Tuning a nanobody against a Halococcus GerMN domain

The surface this nanobody covers, on a GerMN domain-containing protein from Halococcus, is a set of strands bordered by a helix, exposed loops and the start of the chain. The nanobody's CDR3 loop lies across the strands toward the helix, while CDR1 and CDR2 meet a neighboring loop.

Target: MGEGSLDLSDRETYSSDSYPYTIEYPSNWQVDETDPTEVSFTAANMPSSLTVFLREGAPSSVTLDQATEQFLSGYQQSAGENEMTNETLDRREVTLPNDSRATFLDLRLSSAEASMNIRQNAVLTLVGDTLYTAASTIPEMVYSSEVGQQVEDMLLSLTISGGSESTVTV

Starting nanobody: QVQLQESGGGLVQAGGSLRLSCAASGTKISNEYVGWYRQAPGKEREFVATISPDGSTDYADSVKGRFTISRDNAKNTVYLQMNSLKPEDTAVYYCAVIRVKRFLRFYWGQGTQVTVSS

Predicted starting complex, target first:
Amino acid sequence: MGEGSLDLSDRETYSSDSYPYTIEYPSNWQVDETDPTEVSFTAANMPSSLTVFLREGAPSSVTLDQATEQFLSGYQQSAGENEMTNETLDRREVTLPNDSRATFLDLRLSSAEASMNIRQNAVLTLVGDTLYTAASTIPEMVYSSEVGQQVEDMLLSLTISGGSESTVTV
Amino acid sequence: QVQLQESGGGLVQAGGSLRLSCAASGTKISNEYVGWYRQAPGKEREFVATISPDGSTDYADSVKGRFTISRDNAKNTVYLQMNSLKPEDTAVYYCAVIRVKRFLRFYWGQGTQVTVSS
């Protein structure tokens, strides 16, 4: 990866046809919605992406913190299978637009094969029985503090409209 | 399935030129982020050059002004033109398709040896 720059401030809104979420993504990124449970948005000028993925069927006893721990454990395993290692740089609670509780993660991935570091940020929220994850993957070389803030703003745009369907209130 | 085959390596004297080719199958390289990397004996693999889907290019500082990455979409092939070669350019050169979703994935070719003699 070279010396290119990244600006994520110009965004469009994606609305899933299959699930009750919307998210902003950078204008002109390519959309792959072949699998509605894993929609990706990919830059045309460098290896950067935003991916929204979800898993249904969470038991009612599972908390967001437990789901986050399970995500991190599976994430560690998946990184190893892709010959990467990871480090958690930050983890905090945040609130999404519909007052949905969420976990924000700041992760560093390392690829020995390509001699590069990657910053990945993620927002996880558990709504009903479904865990939604929005994650960005951006080469650390272009990940300035400004890019990091734009990434966070983009991820925090994740909006789940069906969160109250299990409890009907008018 | 992405498959990549490099060619064009060989022995060349310092100051000379070579053009490497990376022929792809299983994908359209016009839609891919494609790069050249190199690995000298006993060293880590290092970045050389990339070309992005929109045609943007980028280079390692050590090769700027001497190397040029390009592609021919009709032939589904990426090239690395290497001019003003130096002994320190000696390495196995690999092309890669780089895909990014949850993780970066590298689809590597088998490599081609470039040897620059002084």
């Amino acid at each position: 990866m070279g010396e290119g720059s990244l600006d994520l401030s110009d965004r469009e809104t994606y609305s899933s046809d299959s699930y009750p979420y919307t998210i902003e993504y950078p204008s002109n990124w390519q959309v792959d919605e072949t699998d509605p449970t894993e929609v990706s948005f990919t830059a045309a000028n460098m290896p950067s992406s935003l991916t929204v993925f979800l898993r249904e069927g969470a038991p009612s006893s599972v908390t967001l913190d437990q789901a986050t721990e399970q995500f991190l454990s599976g994430y560690q395993q998946s990184a190893g299978e892709n010959e990467m290692t990871n480090e958690t740089l930050d983890r905090r609670e945040v609130t999404l637009p519909n007052d949905s509780r969420a976990t924000f993660l700041d992760l560093r991935l390392s690829s020995a094969e390509a001699s590069m570091n990657i910053r990945q940020n993620a927002v996880l929220t558990l709504v009903g029985d479904t865990l939604y994850t929005a994650a960005s993957t951006i080469p650390e070389m272009v990940y300035s503090s400004e890019v990091g803030q734009q990434v966070e703003d983009m991820l925090l745009s994740l909006t789940i409209s069906g969160g109250s369907e299990s409890t009907v209130t008018v | 399935q992405v498959q990549l085959q490099e060619s064009g390596g060989g022995l060349v004297q310092a100051g000379g030129s070579l053009r490497l080719s990376c022929a792809a199958s299983g994908t359209k390289i016009s839609n891919e982020y494609v790069g050249w990397y190199r690995q000298a004996p006993g060293k880590e693999r290092e970045f050389v050059a990339t070309i992005s889907p929109d045609g943007s290019t980028d280079y390692a500082d050590s090769v700027k002004g001497r190397f040029t990455i390009s592609r021919d979409n009709a032939k589904n092939t990426v090239y690395l033109q290497m001019n003003s070669l130096k002994p320190e350019d000696t390495a196995v050169y690999y092309c890669a398709v780089i895909r990014v979703k949850r993780f970066l994935r590298f689809y590597w070719g088998q490599g081609t040896q470039v040897t620059v003699s002084s």

Residues are numbered sequentially along each chain, not by an antibody scheme. Every structure here, and every verdict on binding, is computed rather than measured. Each mutant carries swaps in the nanobody and is compared with the reference, the best design up to that point.

1. Q: In CDR3, Lys101 forms a salt bridge with target Asp32 and touches Ser40 and Ser49, while Phe106 rests on target Ala114 and Met116. With lysine 101 to serine and phenylalanine 106 to tyrosine, is the nanobody predicted to bind more tightly? A: No, predicted binding is far weaker, and the reference stays. The mutant has no reliable modelled position on the target. Losing a charge pair or putting a hydroxyl on a greasy patch could each be responsible.

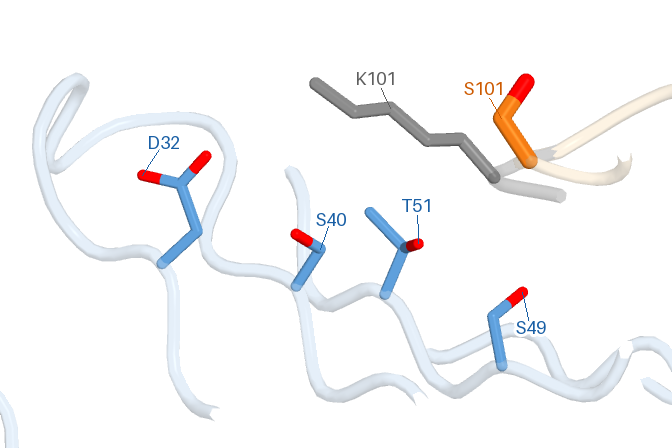
Lysine 101 to serine near target Asp32, Ser40 and Ser49, with the old side chain gray, the new one orange and target residues blue. Dashes in these pictures mark polar contacts in a single prediction; the text goes by what most predictions agree on, which may be fewer bonds.

2. Q: Tyr33 in CDR1 touches target Met1, Met46 and Pro47; Ser52 in CDR2 hydrogen-bonds to the target's Asn45 backbone; Leu104 in CDR3 meets target Pro47 and Ile118. Do tyrosine 33 to phenylalanine, serine 52 to alanine and leucine 104 to proline make the modelled association less stable? A: No, it becomes more stable, and this mutant is the new reference. Phe33 lines the target loop from Ala44 to Pro47, Ala52 still touches Asn45, and Pro104 sits on target Leu109, Ile118 and Thr137. Closer nonpolar contact may explain the gain, though no swap can claim it alone.

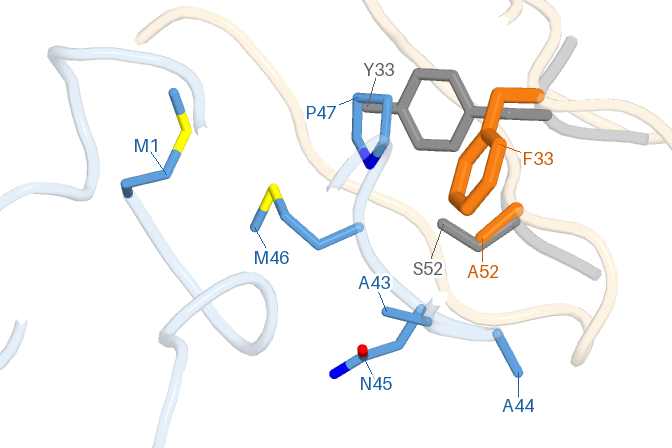
Tyrosine 33 to phenylalanine and serine 52 to alanine, beside target Met1 and Ala43 through Pro47.

3. Q: Pro53 in CDR2 grazes target Ala44. In CDR3, Arg102 lies against target Glu38 and Phe53, and Phe106 covers target Met84, Ala114 and Met116. Is predicted binding diminished by proline 53 to glutamate, arginine 102 to serine and phenylalanine 106 to leucine? A: Yes, greatly, so the reference holds. Glu53 hardly reaches the target, Ser102 keeps only a backbone hydrogen bond to target Gln120, and Leu106 lets go of Ala114. The shorter CDR3 side chains probably leave too much surface uncovered.

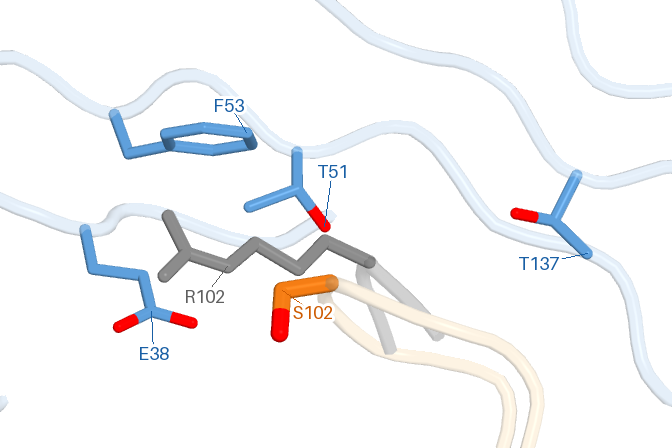
Arginine 102 to serine, with target Glu38, Thr51, Phe53 and Thr137.

4. Q: The nanobody's Phe33 and Ala52 touch the target loop around Asn45, and its Lys101 pairs with target Asp32. Do phenylalanine 33 to isoleucine, alanine 52 to valine and lysine 101 to methionine give tighter predicted binding? A: No, it is much weaker, and the swaps are dropped. No convincing bound arrangement emerges. Branched side chains might crowd the loop, and methionine cannot form the salt bridge, but the causes cannot be separated.

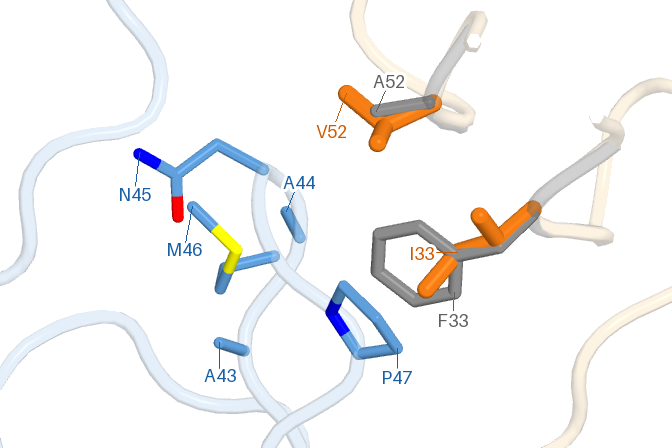
Phenylalanine 33 to isoleucine and alanine 52 to valine, overlaid on the reference's pose beside target Ala43 through Pro47.

5. Q: The nanobody's Pro53 only brushes target Ala44, while Val100 in CDR3 touches target Pro47, Ser48 and Thr137. Do proline 53 to isoleucine and valine 100 to proline destabilize the modelled complex? A: No, they stabilize it, and both enter the reference. Ile53 leans on Ala44 and forms a backbone hydrogen bond with it, which proline, lacking an amide hydrogen, could not donate. Pro100 lies along target Pro47 to Ser49, hydrogen-bonds to Ser49 through its backbone and may stiffen CDR3. Either swap could supply the benefit.

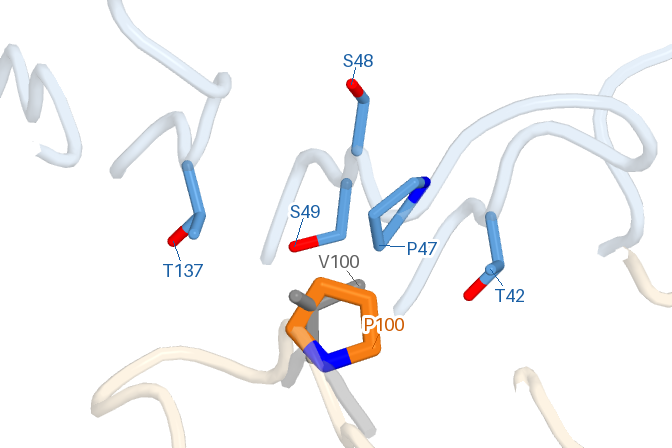
Valine 100 to proline, with target Thr42, Pro47, Ser48, Ser49 and Thr137.

6. Q: Phe103 in CDR3 nestles against the target helix at Tyr75, Ser78, Ala79 and Asn82, also reaching Met84 and Leu109. Does phenylalanine 103 to tyrosine diminish predicted binding? A: No, it is about the same, and the reference is kept. Tyr103 retains only Tyr75 and Ser78. An aromatic ring against those residues may be enough, with the hydroxyl adding no evident benefit.

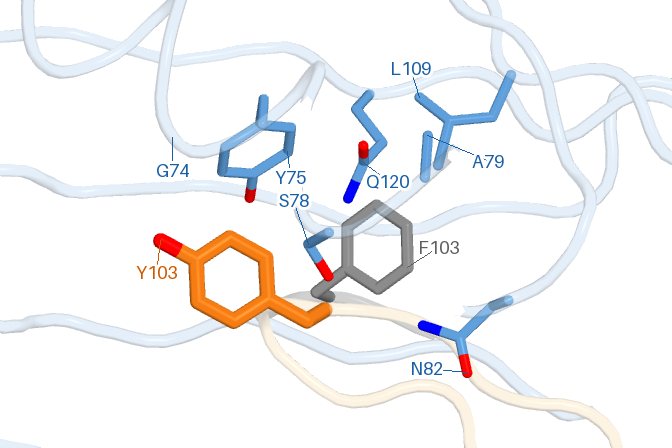
Phenylalanine 103 to tyrosine, near target Tyr75, Ser78, Asn82 and Leu109.

7. Q: Asp58 in CDR2 hydrogen-bonds to the target's Gly2 backbone. In CDR3, Pro100 follows target Pro47 to Ser49, and Phe106 covers target Met84, Ala114, Met116 and Ile118. Is tighter binding expected with aspartate 58 to glutamate, proline 100 to serine and phenylalanine 106 to leucine? A: No, far weaker binding is expected, and the reference stands. Glu58 finds no lasting partner, and Leu106 keeps only the methionines. Ser100 hydrogen-bonds to the target backbone at Pro47 and Ser48, apparently without making up the loss.

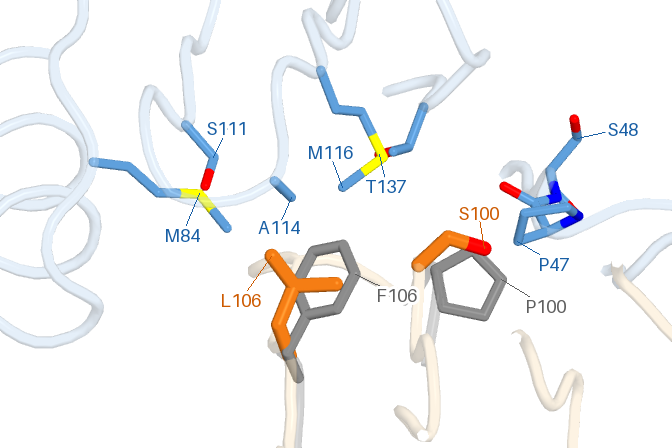
Proline 100 to serine and phenylalanine 106 to leucine, with target Pro47, Ser48, Met84, Ala114 and Met116.

8. Q: The nanobody's Phe33 sits against target Thr42, Ala44, Met46 and Pro47. Does phenylalanine 33 to histidine make the computed association less stable? A: Yes, much less stable, so phenylalanine stays. His33 gains hydrogen bonds to the target backbone at Ala43 and Met46 but loses Thr42, and the nanobody's Phe47 and Asp58 release target Met1 and Gly2. Burying a small polar ring here probably costs more than its hydrogen bonds repay.

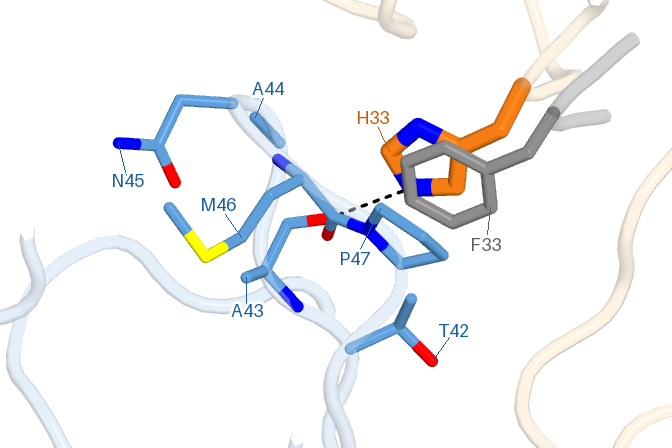
Phenylalanine 33 to histidine, alongside target Thr42 through Pro47.

9. Q: The nanobody's Pro100 lies along target Pro47 to Ser49, and its Phe106 spans the target patch around Met116. Is predicted binding diminished by just proline 100 to serine and phenylalanine 106 to leucine? A: Yes, sharply, and neither is kept. Ser100 hydrogen-bonds to the target's Pro47 backbone, while Leu106 again misses Ala114 and Ile118. This pair is harmful even without mutant 7's swap at position 58, perhaps through a floppier CDR3, a less filled patch, or both.

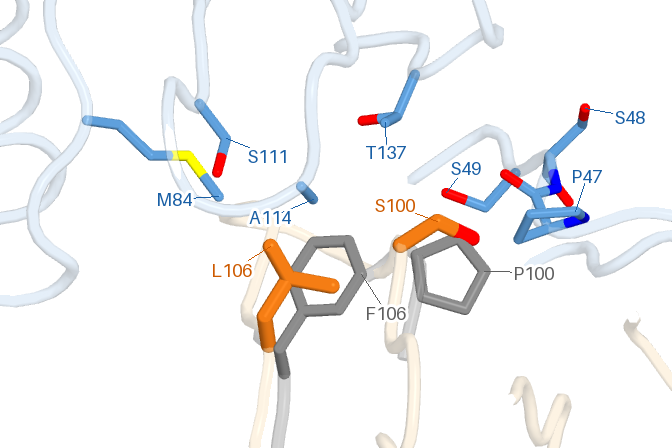
Proline 100 to serine and phenylalanine 106 to leucine, with target Pro47, Ser49, Met84, Ala114 and Thr137.

10. Q: Ser56 in CDR2 skims target Asn45, Phe103 rests on the target helix, and Pro104 meets target Leu109, Ile118 and Thr137. Do serine 56 to lysine, phenylalanine 103 to glycine and proline 104 to lysine tighten predicted binding? A: No, they weaken it greatly, leaving the reference in place. The mutant cannot be placed on the target with confidence. Removing a ring and pushing a charge toward nonpolar residues are both plausible causes.

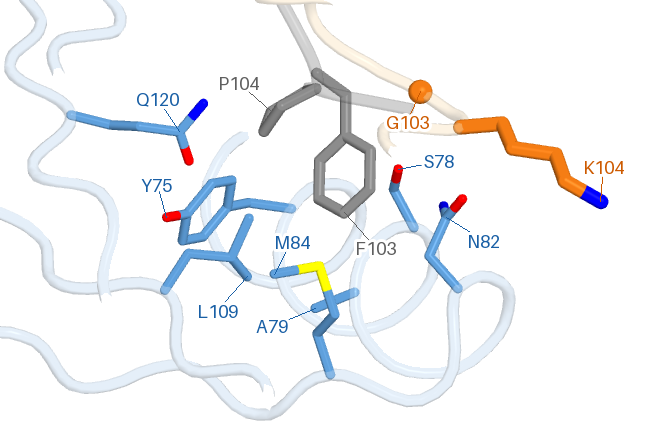
Phenylalanine 103 to glycine and proline 104 to lysine, near target Tyr75, Ser78, Met84 and Leu109.

11. Q: Asp54 in CDR2 touches target Ala44 and Asn45, with a backbone hydrogen bond to Ala44, and Phe103 lies on the target helix. Do aspartate 54 to tryptophan and phenylalanine 103 to threonine destabilize the modelled association? A: Yes, severely, and both are discarded. Trp54 reaches target Gln30 and Thr42 but loses the hydrogen bond, while Thr103 only grazes target Ser78. The whole nanobody shifts, and its framework Arg45 parts from target Glu113 and Ser115. Added bulk at one site and lost bulk at the other may tilt it.

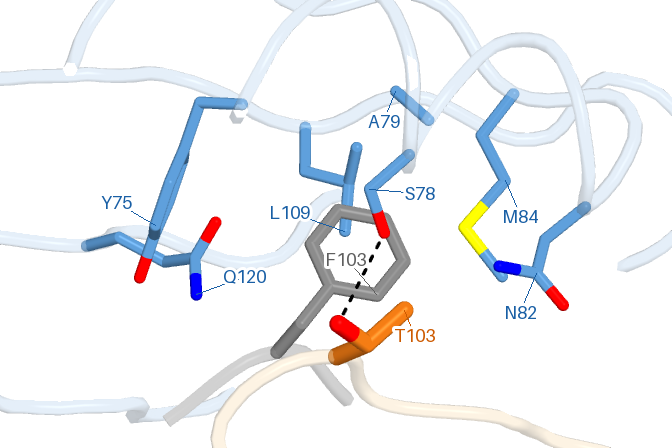
Phenylalanine 103 to threonine, near target Tyr75, Ser78, Asn82 and Leu109.

12. Q: The nanobody's Asp54 sits against target Ala44 and Asn45. Is predicted binding diminished by aspartate 54 to glutamate? A: No, it is essentially unchanged, and aspartate remains. Glu54 keeps the same partners and the backbone hydrogen bond, so this spot seems to have room for a slightly longer acid.

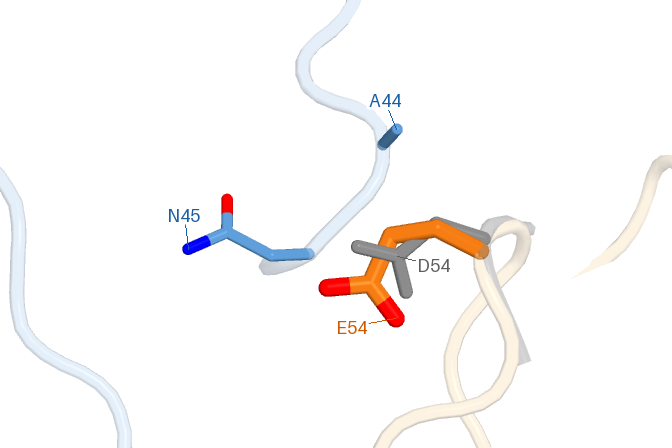
Aspartate 54 to glutamate, beside target Ala44 and Asn45.

13. Q: Pro104 in CDR3 touches target Leu109, Ile118 and Thr137. With proline 104 to phenylalanine, is the nanobody predicted to bind more tightly? A: Yes, and this mutant becomes the reference. Phe104 keeps those partners and adds target Pro47. Next door, the nanobody's Arg105 gains a hydrogen bond to target Ser78, and the Phe106 backbone gains one to target Asn82. The large ring probably fills this hydrophobic hollow more completely.

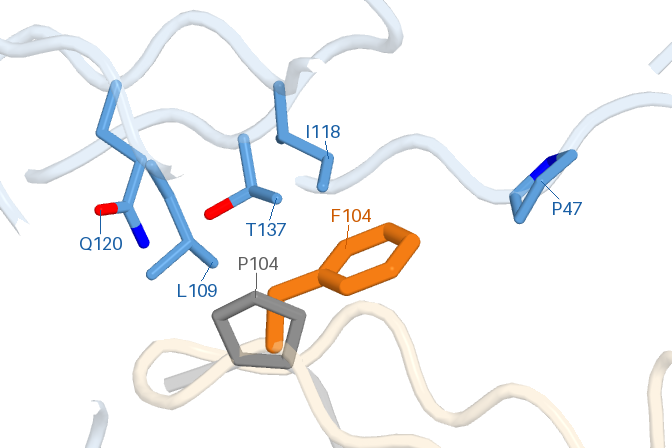
Proline 104 to phenylalanine, among target Pro47, Leu109, Ile118 and Thr137.

14. Q: Lys28 in CDR1 makes no lasting contact. In CDR3, Arg102 pairs with target Glu38 and lies across Thr51 and Phe53, while Phe103 touches target Tyr75 and Ser78. Do lysine 28 to isoleucine, arginine 102 to glycine and phenylalanine 103 to isoleucine make the computed complex less stable? A: Yes, by a wide margin, and the reference is unchanged. Ile28 stays clear of the target and Ile103 keeps the helix contacts, but Gly102 offers only backbone hydrogen bonds. The missing arginine is a likely contributor, though it is not tested alone.

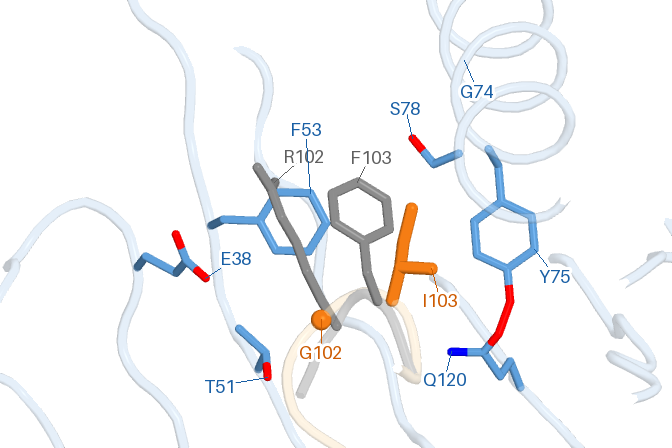
Arginine 102 to glycine and phenylalanine 103 to isoleucine, with target Glu38, Thr51, Phe53, Tyr75 and Ser78.

15. Q: The nanobody's Lys101 now hydrogen-bonds to target Ser40 and Thr42, Phe103 meets the target helix, and Phe106 covers target Met84, Ala114 and Met116. Is predicted binding diminished by lysine 101 to glutamine, phenylalanine 103 to serine and phenylalanine 106 to serine? A: Yes, heavily, so none carries forward. Gln101 still bonds to Thr42, but both serines scarcely reach the target. Losing the rings probably strips away much of the hydrophobic contact.

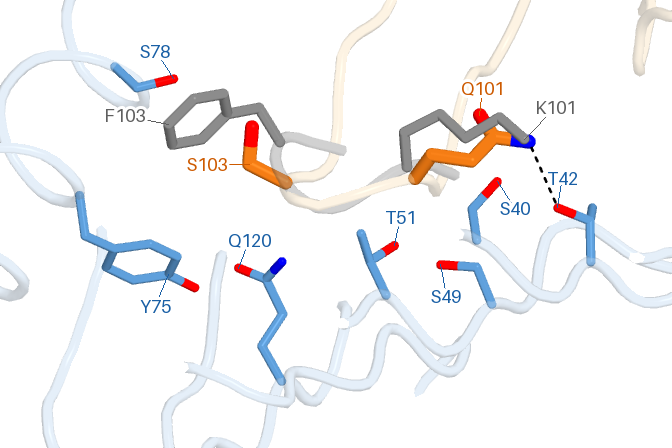
Lysine 101 to glutamine and phenylalanine 103 to serine, with target Ser40, Thr42, Tyr75 and Ser78.

16. Q: The nanobody's Asp54 touches target Ala44 and Asn45, and its Phe106 rests on target Met84, Ala114 and Met116. Do aspartate 54 to serine and phenylalanine 106 to glycine yield tighter predicted binding? A: No, it is far weaker, and the reference stays. Ser54 hydrogen-bonds to Asn45, but the nanobody's Ile53 loses Ala44, and Gly106 retains only a backbone bond to target Asn82. The nanobody's Phe104 picks up both methionines, seemingly without replacing the missing ring.

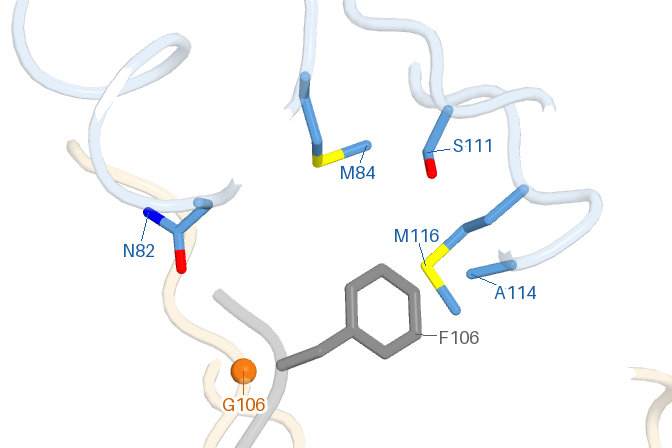
Phenylalanine 106 to glycine, with target Asn82, Met84, Ala114 and Met116.

17. Q: The nanobody's Asp54 contacts target Asn45 and shares a backbone hydrogen bond with Ala44. Does aspartate 54 to methionine make the modelled association less stable? A: Yes, it becomes less stable, and aspartate is retained. Met54 keeps the hydrogen bond but loses Asn45, and the neighboring Ile53 no longer leans on Ala44. Since glutamate is tolerated, this spot may prefer an acidic or polar side chain to a greasy one.

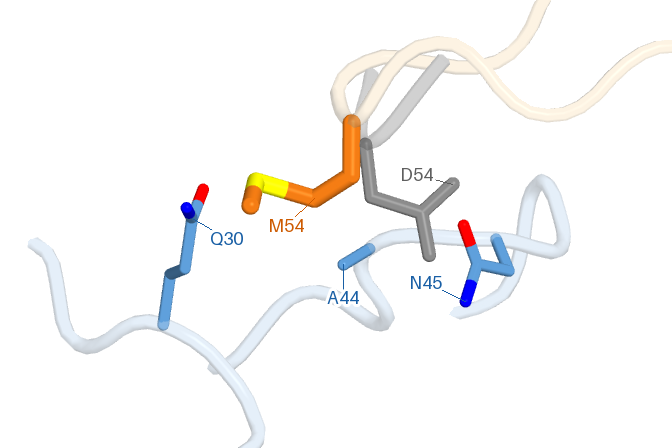
Aspartate 54 to methionine, near target Gln30, Ala44 and Asn45.

The best design overall is mutant 13, predicted to bind far better than the starting nanobody, with a confidently modelled interface. It carries tyrosine 33 to phenylalanine, serine 52 to alanine, proline 53 to isoleucine, valine 100 to proline and, by way of proline, leucine 104 to phenylalanine.

Final nanobody: QVQLQESGGGLVQAGGSLRLSCAASGTKISNEFVGWYRQAPGKEREFVATIAIDGSTDYADSVKGRFTISRDNAKNTVYLQMNSLKPEDTAVYYCAVIRPKRFFRFYWGQGTQVTVSS

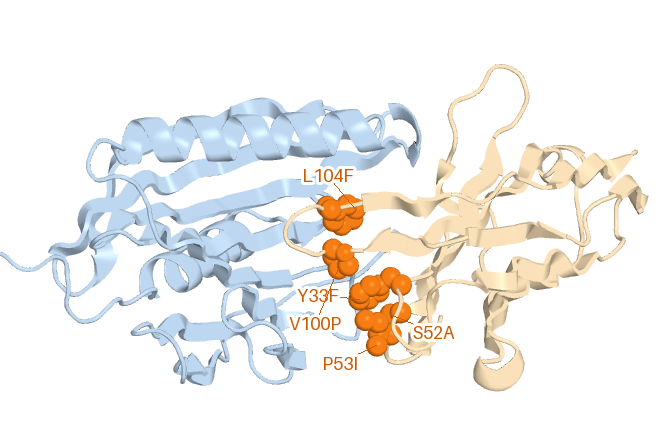
The final complex, with the target pale blue, the nanobody pale orange and side chains that differ from the start as orange spheres.

What does this target want from a binder? The predictions favor an aromatic-rich CDR3: phenylalanine at 104 over target Pro47, Leu109 and Ile118, phenylalanine or tyrosine at 103 against the helix, and phenylalanine at 106 on Met84, Ala114 and Met116. They also favor keeping the nanobody's Pro100, along with Lys101 and Arg102, whose long, charged side chains reach target Ser40 and Glu38 respectively. The case for positions 100 to 102 and 106 rests on combined swaps, so it is less certain.

Along the target's Ala44 to Pro47 loop, the predictions favor phenylalanine at nanobody position 33 and an acid at 54, with alanine at 52 and isoleucine at 53 supported only as parts of improved combinations. They argue against histidine at 33, methionine at 54, shrinking the large CDR3 side chains, and trading nonpolar contact for extra hydrogen bonds.